Changes to a minibinder against cytochrome c oxidase subunit VIb

The target is cytochrome c oxidase subunit VIb from Agaricomycotina.

Target sequence: MFGFGSSSSSAIEPGKAPSREQRQKCWAARDAFFACLDSHSVLQPPEAGKGAGTPCEAAQKEYETACGKSWIDYFNKRRVLEFRQAATLAEAARQREEAAKR

Starting binder sequence: SEKEDKEMFEILDKYNLSGDFGIKLNLRFLVLASENIMEPEEFFKRFEKLAKYIHETGLLEKLKKMSEEELKKEVRKLYKEFFEQ

Backbone model:
Amino acid sequence: MFGFGSSSSSAIEPGKAPSREQRQKCWAARDAFFACLDSHSVLQPPEAGKGAGTPCEAAQKEYETACGKSWIDYFNKRRVLEFRQAATLAEAARQREEAAKR
Amino acid sequence: SEKEDKEMFEILDKYNLSGDFGIKLNLRFLVLASENIMEPEEFFKRFEKLAKYIHETGLLEKLKKMSEEELKKEVRKLYKEFFEQ
């Protein structure tokens, strides 16, 4: 078999691209954490390492363990940006609907 | 969404931008695109063209060596070139 090697599934080197398995674990932990935040109506994720005493502390710890810091920063920011964009689009749709009632 | 994650990562991986710097670079453009209310599909299309350009010209190594101030200016220049045309 050609030397397209299986890497160890758990290791993440700082600054390196994560493996497919590492990405899948990271995305799953992120989804669980964000679903927990959604269930508590929390938009802004707590700062990394500062989730103690919050409703989603356990899920946050798993997320921060599974994902590299750059990915955590990326997904947390993206979550807030997506919410704000959806709010803007909803306002634009409301204005279109009002205009269409003429 | 998982579909958007897969599409974004496929672009990053295809052009060797899935490492730490590449993810931070993608976020810089996402912030600008979100400020301009760009739809995700349009963002992916335009970011792929930019990623291809960076890959083909070897620009990534130059970007990595820039100071934060230089990088901020270069990102805005590239945004105008690839996202506003």

Every structure and effect described here comes from comparing computed models, and none has been measured.

With binder Glu4 changed to Gln, the modelled complex seems about as tightly bound as the starting one. Glu4, in the first helix, sits near another negative charge, target Glu82, which Gln only grazes. Removing the repulsion brings no evident gain, so it probably costs little. The starting design remains the current lead.

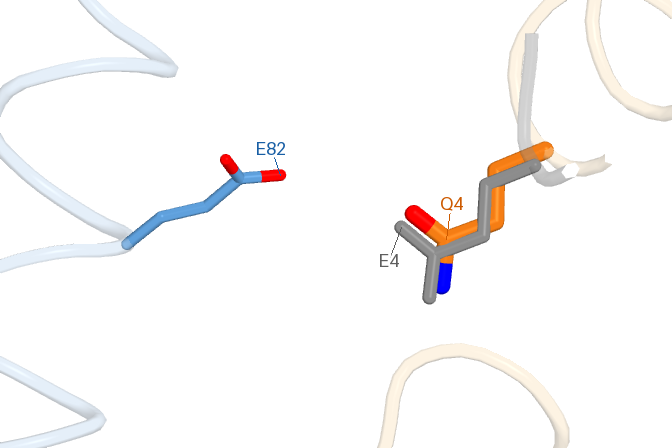
Binder Glu4 to Gln beside target Glu82, with the old side chain in gray, the new one in orange and the target in blue. Only one of the repeated predictions is pictured each time, with dashes for its possible hydrogen bonds; the discussion ignores those that don't recur across predictions.

For predicted binding, changing Asp20 to Thr, Ile23 to Trp and Leu27 to Met is detrimental. In the current lead's second helix, Asp20 hydrogen-bonds to target Ser70, Ile23 rests against target Trp71 and Tyr74, and Leu27 meets target Tyr74 and Lys77. The variant cannot be placed reliably on the target, so its contacts are unknown. Trp may be too bulky here, but any of the three changes could be responsible.

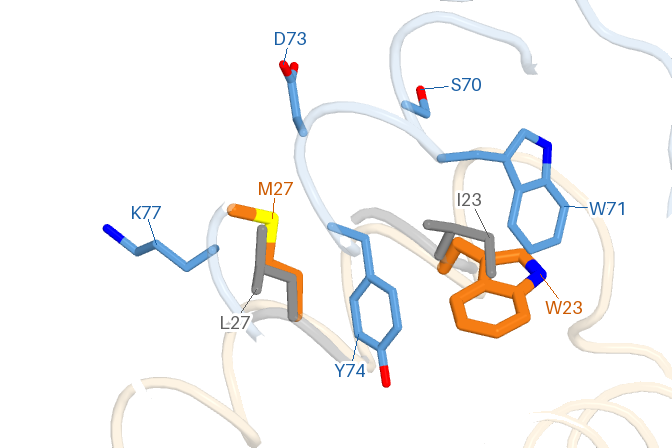
Binder Leu27 to Met and Ile23 to Trp, with target Ser70, Trp71, Asp73, Tyr74 and Lys77.

The variant with Phe9 to Ile and Ser34 to Asn is predicted to bind about as strongly as the current lead. In the first helix, Ile9 touches target Arg23, Trp27 and Trp71 just as Phe did, suggesting that the ring is dispensable. In the second, Asn34 keeps the contact with target Leu81 and adds hydrogen bonds to that residue's backbone and to target Gln85. These bonds may only repay the cost of taking polar groups out of water. Neither change is kept.

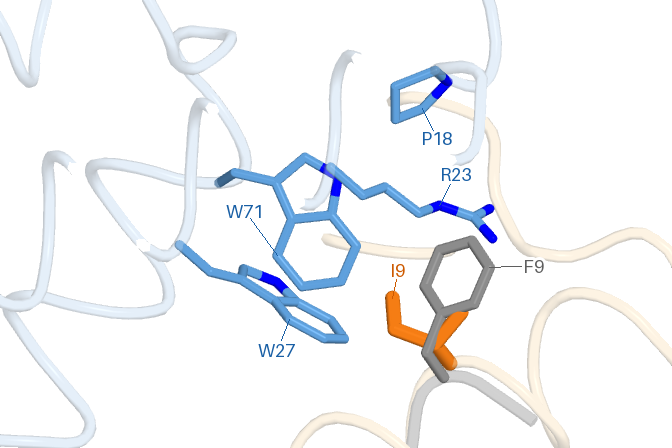
Binder Phe9 to Ile, with target Pro18, Arg23, Trp27 and Trp71.

For Ile23 to His, predicted affinity is lower than the current lead's. Ile offers a nonpolar surface to the rings of target Trp71 and Tyr74, whereas the His variant has no dependable docked arrangement. This single change shows that position 23 matters, probably because a flat, polar ring suits the patch less well than a branched hydrocarbon.

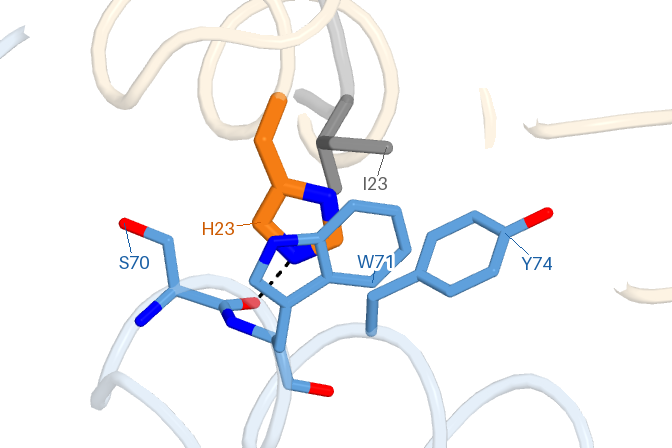
Binder Ile23 to His, with target Ser70, Trp71 and Tyr74.

After Glu4 to Arg and Ile23 to Glu, computed binding is worse than that of the current lead. Arg4 could in principle attract target Glu82, but the model is too uncertain to show such a pair. Glu23 would put a charge against target Trp71 and Tyr74, where Ile made nonpolar contact. That is a plausible cause, although the changes are not separated.

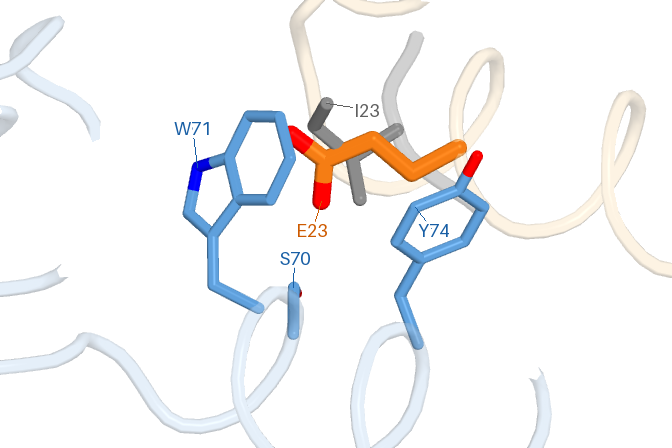
Binder Ile23 to Glu, with target Ser70, Trp71 and Tyr74.

With Leu27 to Asp and Val31 to Asn, the modelled complex seems more loosely bound. Along the binder's second helix, Leu27 lies against target Tyr74 and Lys77, and Val31 brushes target Lys77 and Leu81. The new contacts cannot be read with confidence. Although Asp might pair with the lysine, the result suggests that this stretch prefers nonpolar side chains; Asp and Asn also support helices poorly.

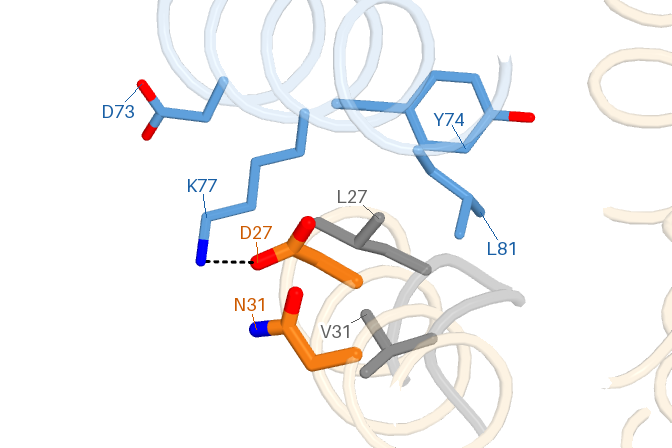
Binder Leu27 to Asp and Val31 to Asn, with target Asp73, Tyr74, Lys77 and Leu81.

The variant with Phe9 to Ile and Asn26 to Ile is predicted to bind more strongly than the current lead. Ile9 again keeps the contacts with target Arg23, Trp27 and Trp71. In the second helix, Ile26 gives up Asn's hydrogen bond to target Tyr74 but stays against that residue, and binder Ile23 gains contact with target Ser70. Since Ile9 earlier appeared in a neutral pair, nonpolar cover from Ile26 is a reasonable but unproven explanation. Both changes enter the current lead.

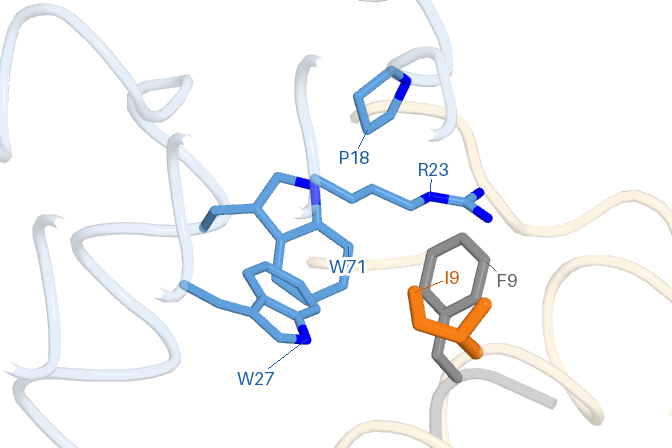
Binder Phe9 to Ile, with target Pro18, Arg23, Trp27 and Trp71.

As far as predicted binding goes, changing Ser1 to Asp, Asp5 to Leu and Asp13 to Glu is highly detrimental. Ser1, at the binder's tip, only skims target Arg78. In the first helix, Asp5 touches target Trp27 and forms salt bridges with target Arg30 and Arg78, while Asp13 pairs with target Arg23. No trustworthy placement emerges for the variant. Leu cannot replace Asp5's salt bridges, which may account for much of the loss.

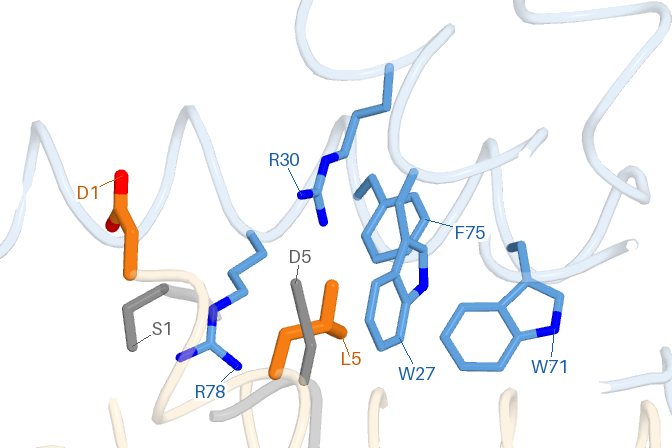
Binder Asp5 to Leu and Ser1 to Asp, with target Trp27, Arg30, Trp71, Phe75 and Arg78.

For Val31 to Ile with Ile37 to Leu, expected affinity is higher than the current lead's. Position 31 leans on target Lys77 both before and after. In the loop following the second helix, Ile37 touched target Gln85 and Leu89; Leu37 touches target Gln85 and Thr88 and adds a backbone hydrogen bond with Gln85. Reshaping these nonpolar side chains may refine the fit, and both changes are carried forward.

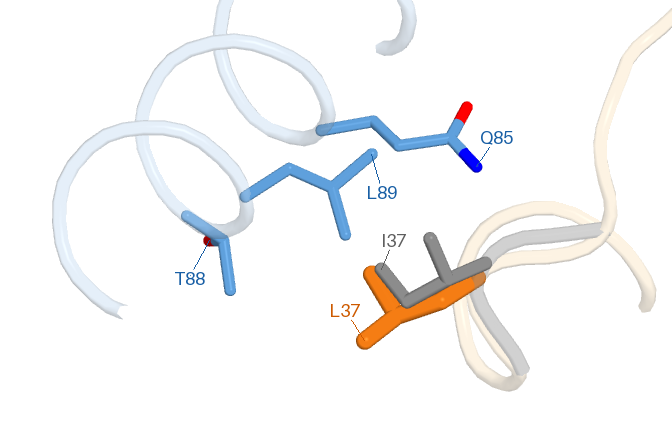
Binder Ile37 to Leu, with target Gln85, Thr88 and Leu89.

After Lys6 to Glu, Gly19 to Glu and Asn36 to Ala, predicted binding is better than that of the current lead. Gly19, early in the second helix, hardly reached target Gly15 and Lys16, whereas Glu19 lies against target Pro18 and Trp71 and hydrogen-bonds to the latter. Position 6 stays against target Trp27, and position 36 has no lasting contact in either form. Glu19's new contacts may help outweigh the loss of binder Asp13's salt bridge to target Arg23 and binder Ser18's contact with target Ala17. All three changes are kept.

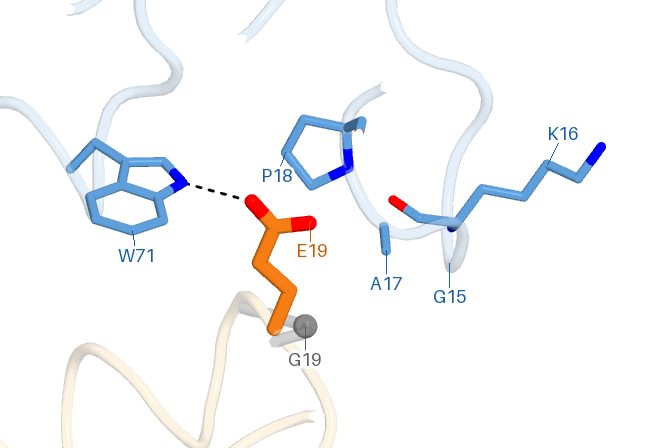
Binder Gly19 to Glu, with target Gly15, Lys16, Ala17, Pro18 and Trp71.

With Asp20 to His and Ile26 to Trp, the modelled complex seems far more loosely bound. In the current lead, Asp20 hydrogen-bonds to target Ser70 and Ile26 sits against target Tyr74. Both replacements are larger and could crowd the interface, but the variant's position is too uncertain to confirm this.

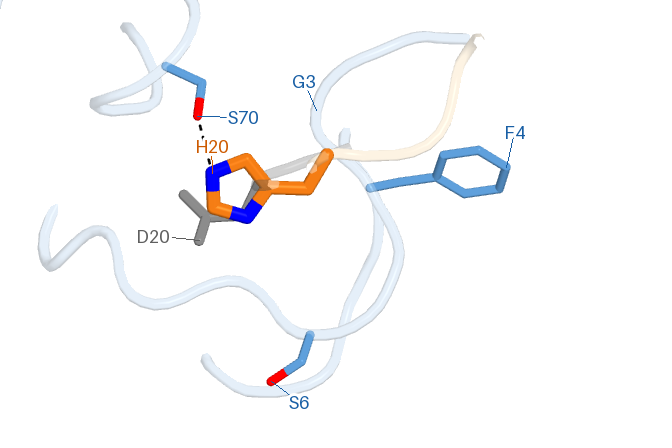
Binder Asp20 to His, with target Gly3, Phe4, Ser6 and Ser70.

For computed binding, changing Glu19 to Asp, Leu27 to Tyr and Met38 to Glu is strongly detrimental. No reliable docking is found. The shorter Asp may miss Glu19's hydrogen bond to target Trp71, and Tyr may not fit where Leu27 meets target Asp73, Tyr74 and Lys77. Met38, in the loop, had only a glancing contact with target Gln85 to lose.

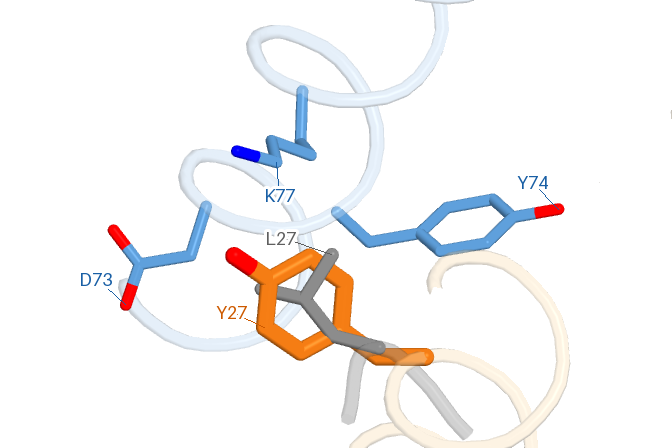
Binder Leu27 to Tyr, with target Asp73, Tyr74 and Lys77.

The variant with Ile9 to Met and Lys24 to Met is predicted to bind much less strongly than the current lead. Met9 retains the contacts with target Arg23, Trp27 and Trp71, but Met24, in the second helix, loses Lys's contact with target Ser70. Binder Glu19, though unchanged, loses its contact with target Pro18 and its hydrogen bond to target Trp71. The damage may thus be partly indirect, and the return of binder Asp13's salt bridge to target Arg23 does not offset it.

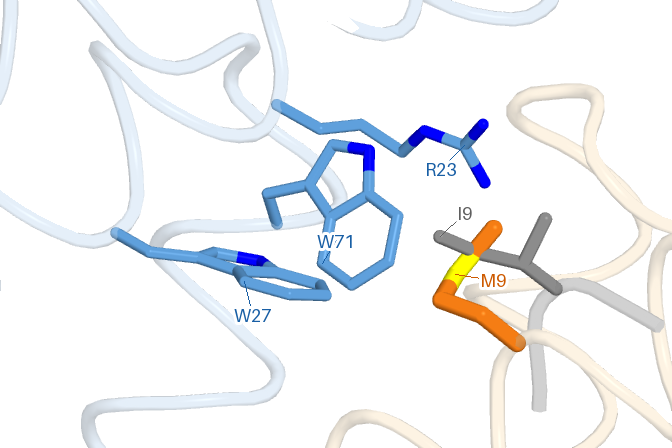
Binder Ile9 to Met, with target Arg23, Trp27 and Trp71.

For Glu39 to Met, predicted affinity is higher than the current lead's. Glu39, in the binder's loop, made no persistent contact, and Met only brushes target Leu89. Meanwhile, binder Asp20 loses its hydrogen bond to target Ser70. A nonpolar side chain may be a better neighbor for the leucine, but the contacts do not really explain the gain. Met39 joins the current lead.

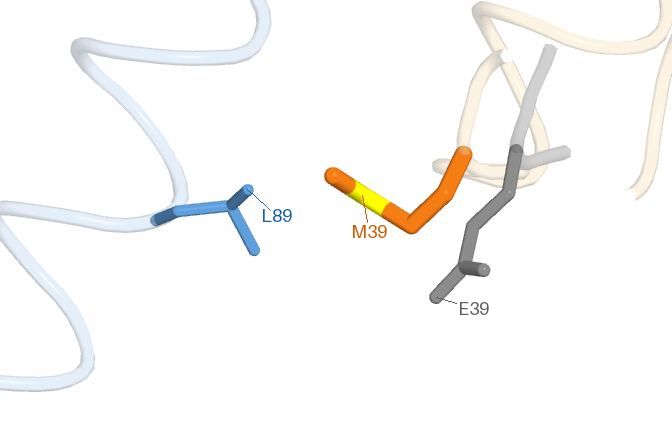
Binder Glu39 to Met, with target Leu89.

After Ser1 to Thr and Ile23 to Gln, modelled binding is far worse than that of the current lead. Ser1 scarcely reaches target Arg78, while Ile23 nestles against target Ser70, Trp71 and Tyr74. The variant's contacts are unresolved. Polar Gln at the aromatic patch is the likelier cause, in keeping with the result for His.

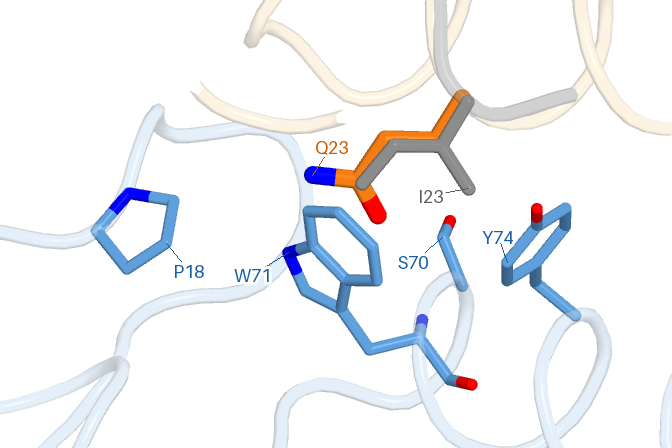
Binder Ile23 to Gln, with target Pro18, Ser70, Trp71 and Tyr74.

With Ile23 to Tyr and Leu37 to Val, the predicted complex seems much more loosely bound. It settles into no convincing arrangement. Tyr may overfill Ile23's space beside target Trp71 and Tyr74, while the shorter Val may fall short of Leu37's contacts with target Gln85 and Thr88. An aromatic surface does not necessarily call for an aromatic partner.

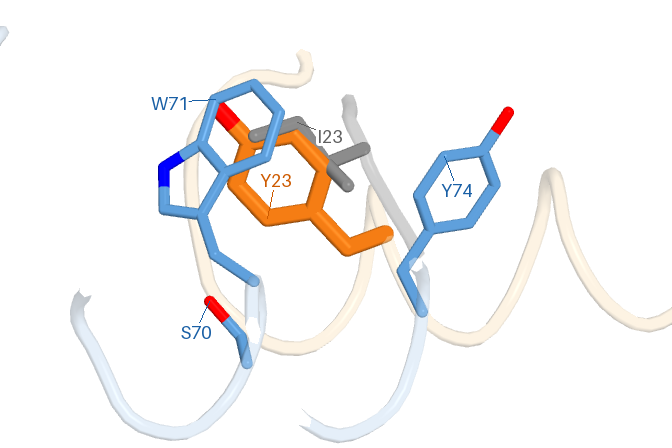
Binder Ile23 to Tyr, with target Ser70, Trp71 and Tyr74.

As far as predicted binding goes, changing Glu2 to Ile, Glu19 to Ser and Lys24 to Thr is highly detrimental. Ile2, in the first helix, loses Glu's contact with target Trp27. Ser19 no longer holds target Pro18 or Trp71, and Thr24 only grazes target Ser70, where Lys rested. Binder Asp13 and Asp20 regain their bonds to target Arg23 and Ser70, respectively, without rescuing the result. Side-chain reach seems to matter at one or more of the changed positions.

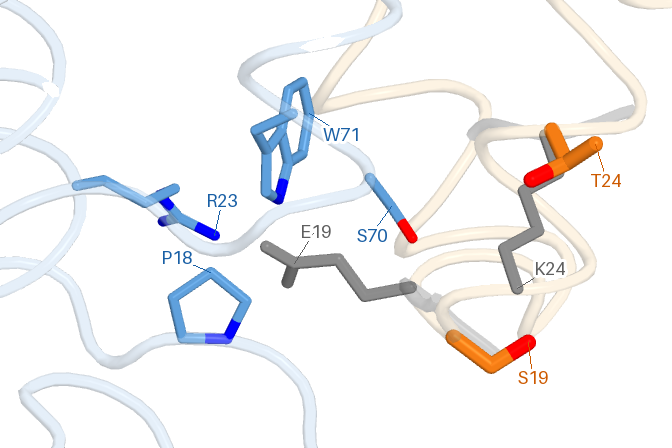
Binder Glu19 to Ser and Lys24 to Thr, with target Pro18, Arg23, Ser70 and Trp71.

The variant with Leu30 to Asn and Ile31 to Glu is expected to bind far less strongly than the current lead. In the second helix, Leu30 fits against target Tyr74, Arg78 and Leu81, and Ile31 against target Lys77. Their polar replacements keep only faint contacts, and Glu31 shows no salt bridge to the lysine. Binder Lys24 also loses target Ser70, and binder Leu37 its backbone hydrogen bond with target Gln85, suggesting that this nonpolar pair helps seat the whole helix.

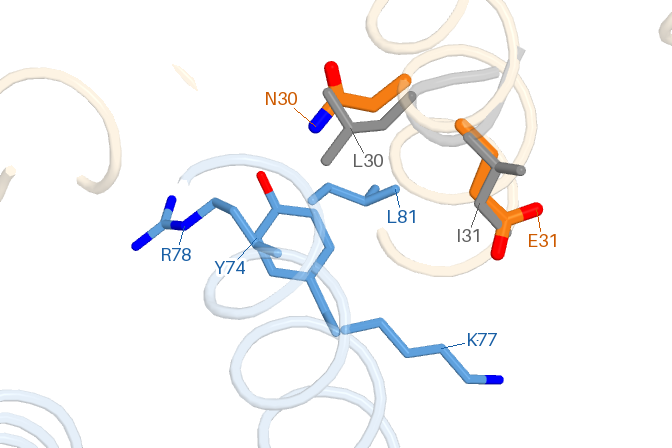
Binder Leu30 to Asn and Ile31 to Glu, with target Tyr74, Lys77, Arg78 and Leu81.

The best design carries Lys6 to Glu, Phe9 to Ile, Gly19 to Glu, Asn26 to Ile, Val31 to Ile, Asn36 to Ala, Ile37 to Leu and Glu39 to Met. Its predicted binding is far better than the starting design's, and its interface is modelled with confidence.

Final binder sequence: SEKEDEEMIEILDKYNLSEDFGIKLILRFLILASEALMMPEEFFKRFEKLAKYIHETGLLEKLKKMSEEELKKEVRKLYKEFFEQ

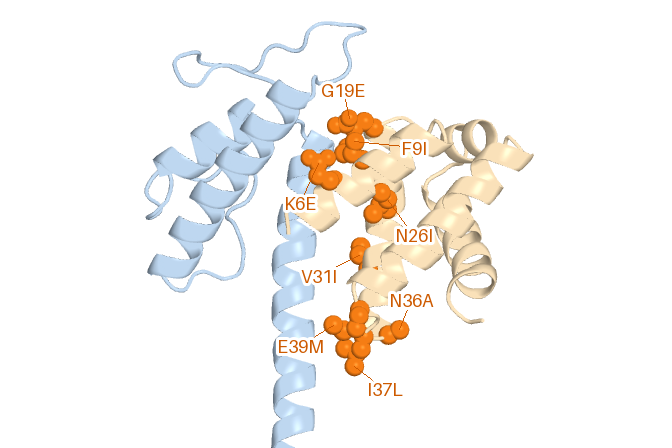
The final complex, with the target in pale blue, the binder in pale orange and side chains that differ from the start as orange spheres.

The predictions favor a binder that lays an aliphatic helix face, made of Ile23, Ile26, Leu27, Leu30 and Ile31, along target Trp71, Tyr74, Lys77 and Leu81. Binder Met8 and Ile9 add nonpolar contact from the first helix, while Leu37 and Met39 suit the loop near target Gln85 to Leu89.

Around that core, they favor acidic side chains with specific partners. Binder Asp5 bridges target Arg30 and Arg78, Glu6 pairs with target Arg20 in the final model, and Glu19 reaches target Pro18 and Trp71. Long side chains also appear useful at binder Glu2, against target Trp27, and Lys24, against target Ser70. Most of these preferences are inferred from combined changes.

The predictions argue most consistently against polar or bulky aromatic residues at binder position 23. They also disfavor variants that put polar residues at 27, 30 or 31, place large rings at 26 or 27, remove the charge at 5, or shorten 19. An added hydrogen bond or salt bridge does not by itself signal better predicted binding, especially when close nonpolar contact is lost elsewhere.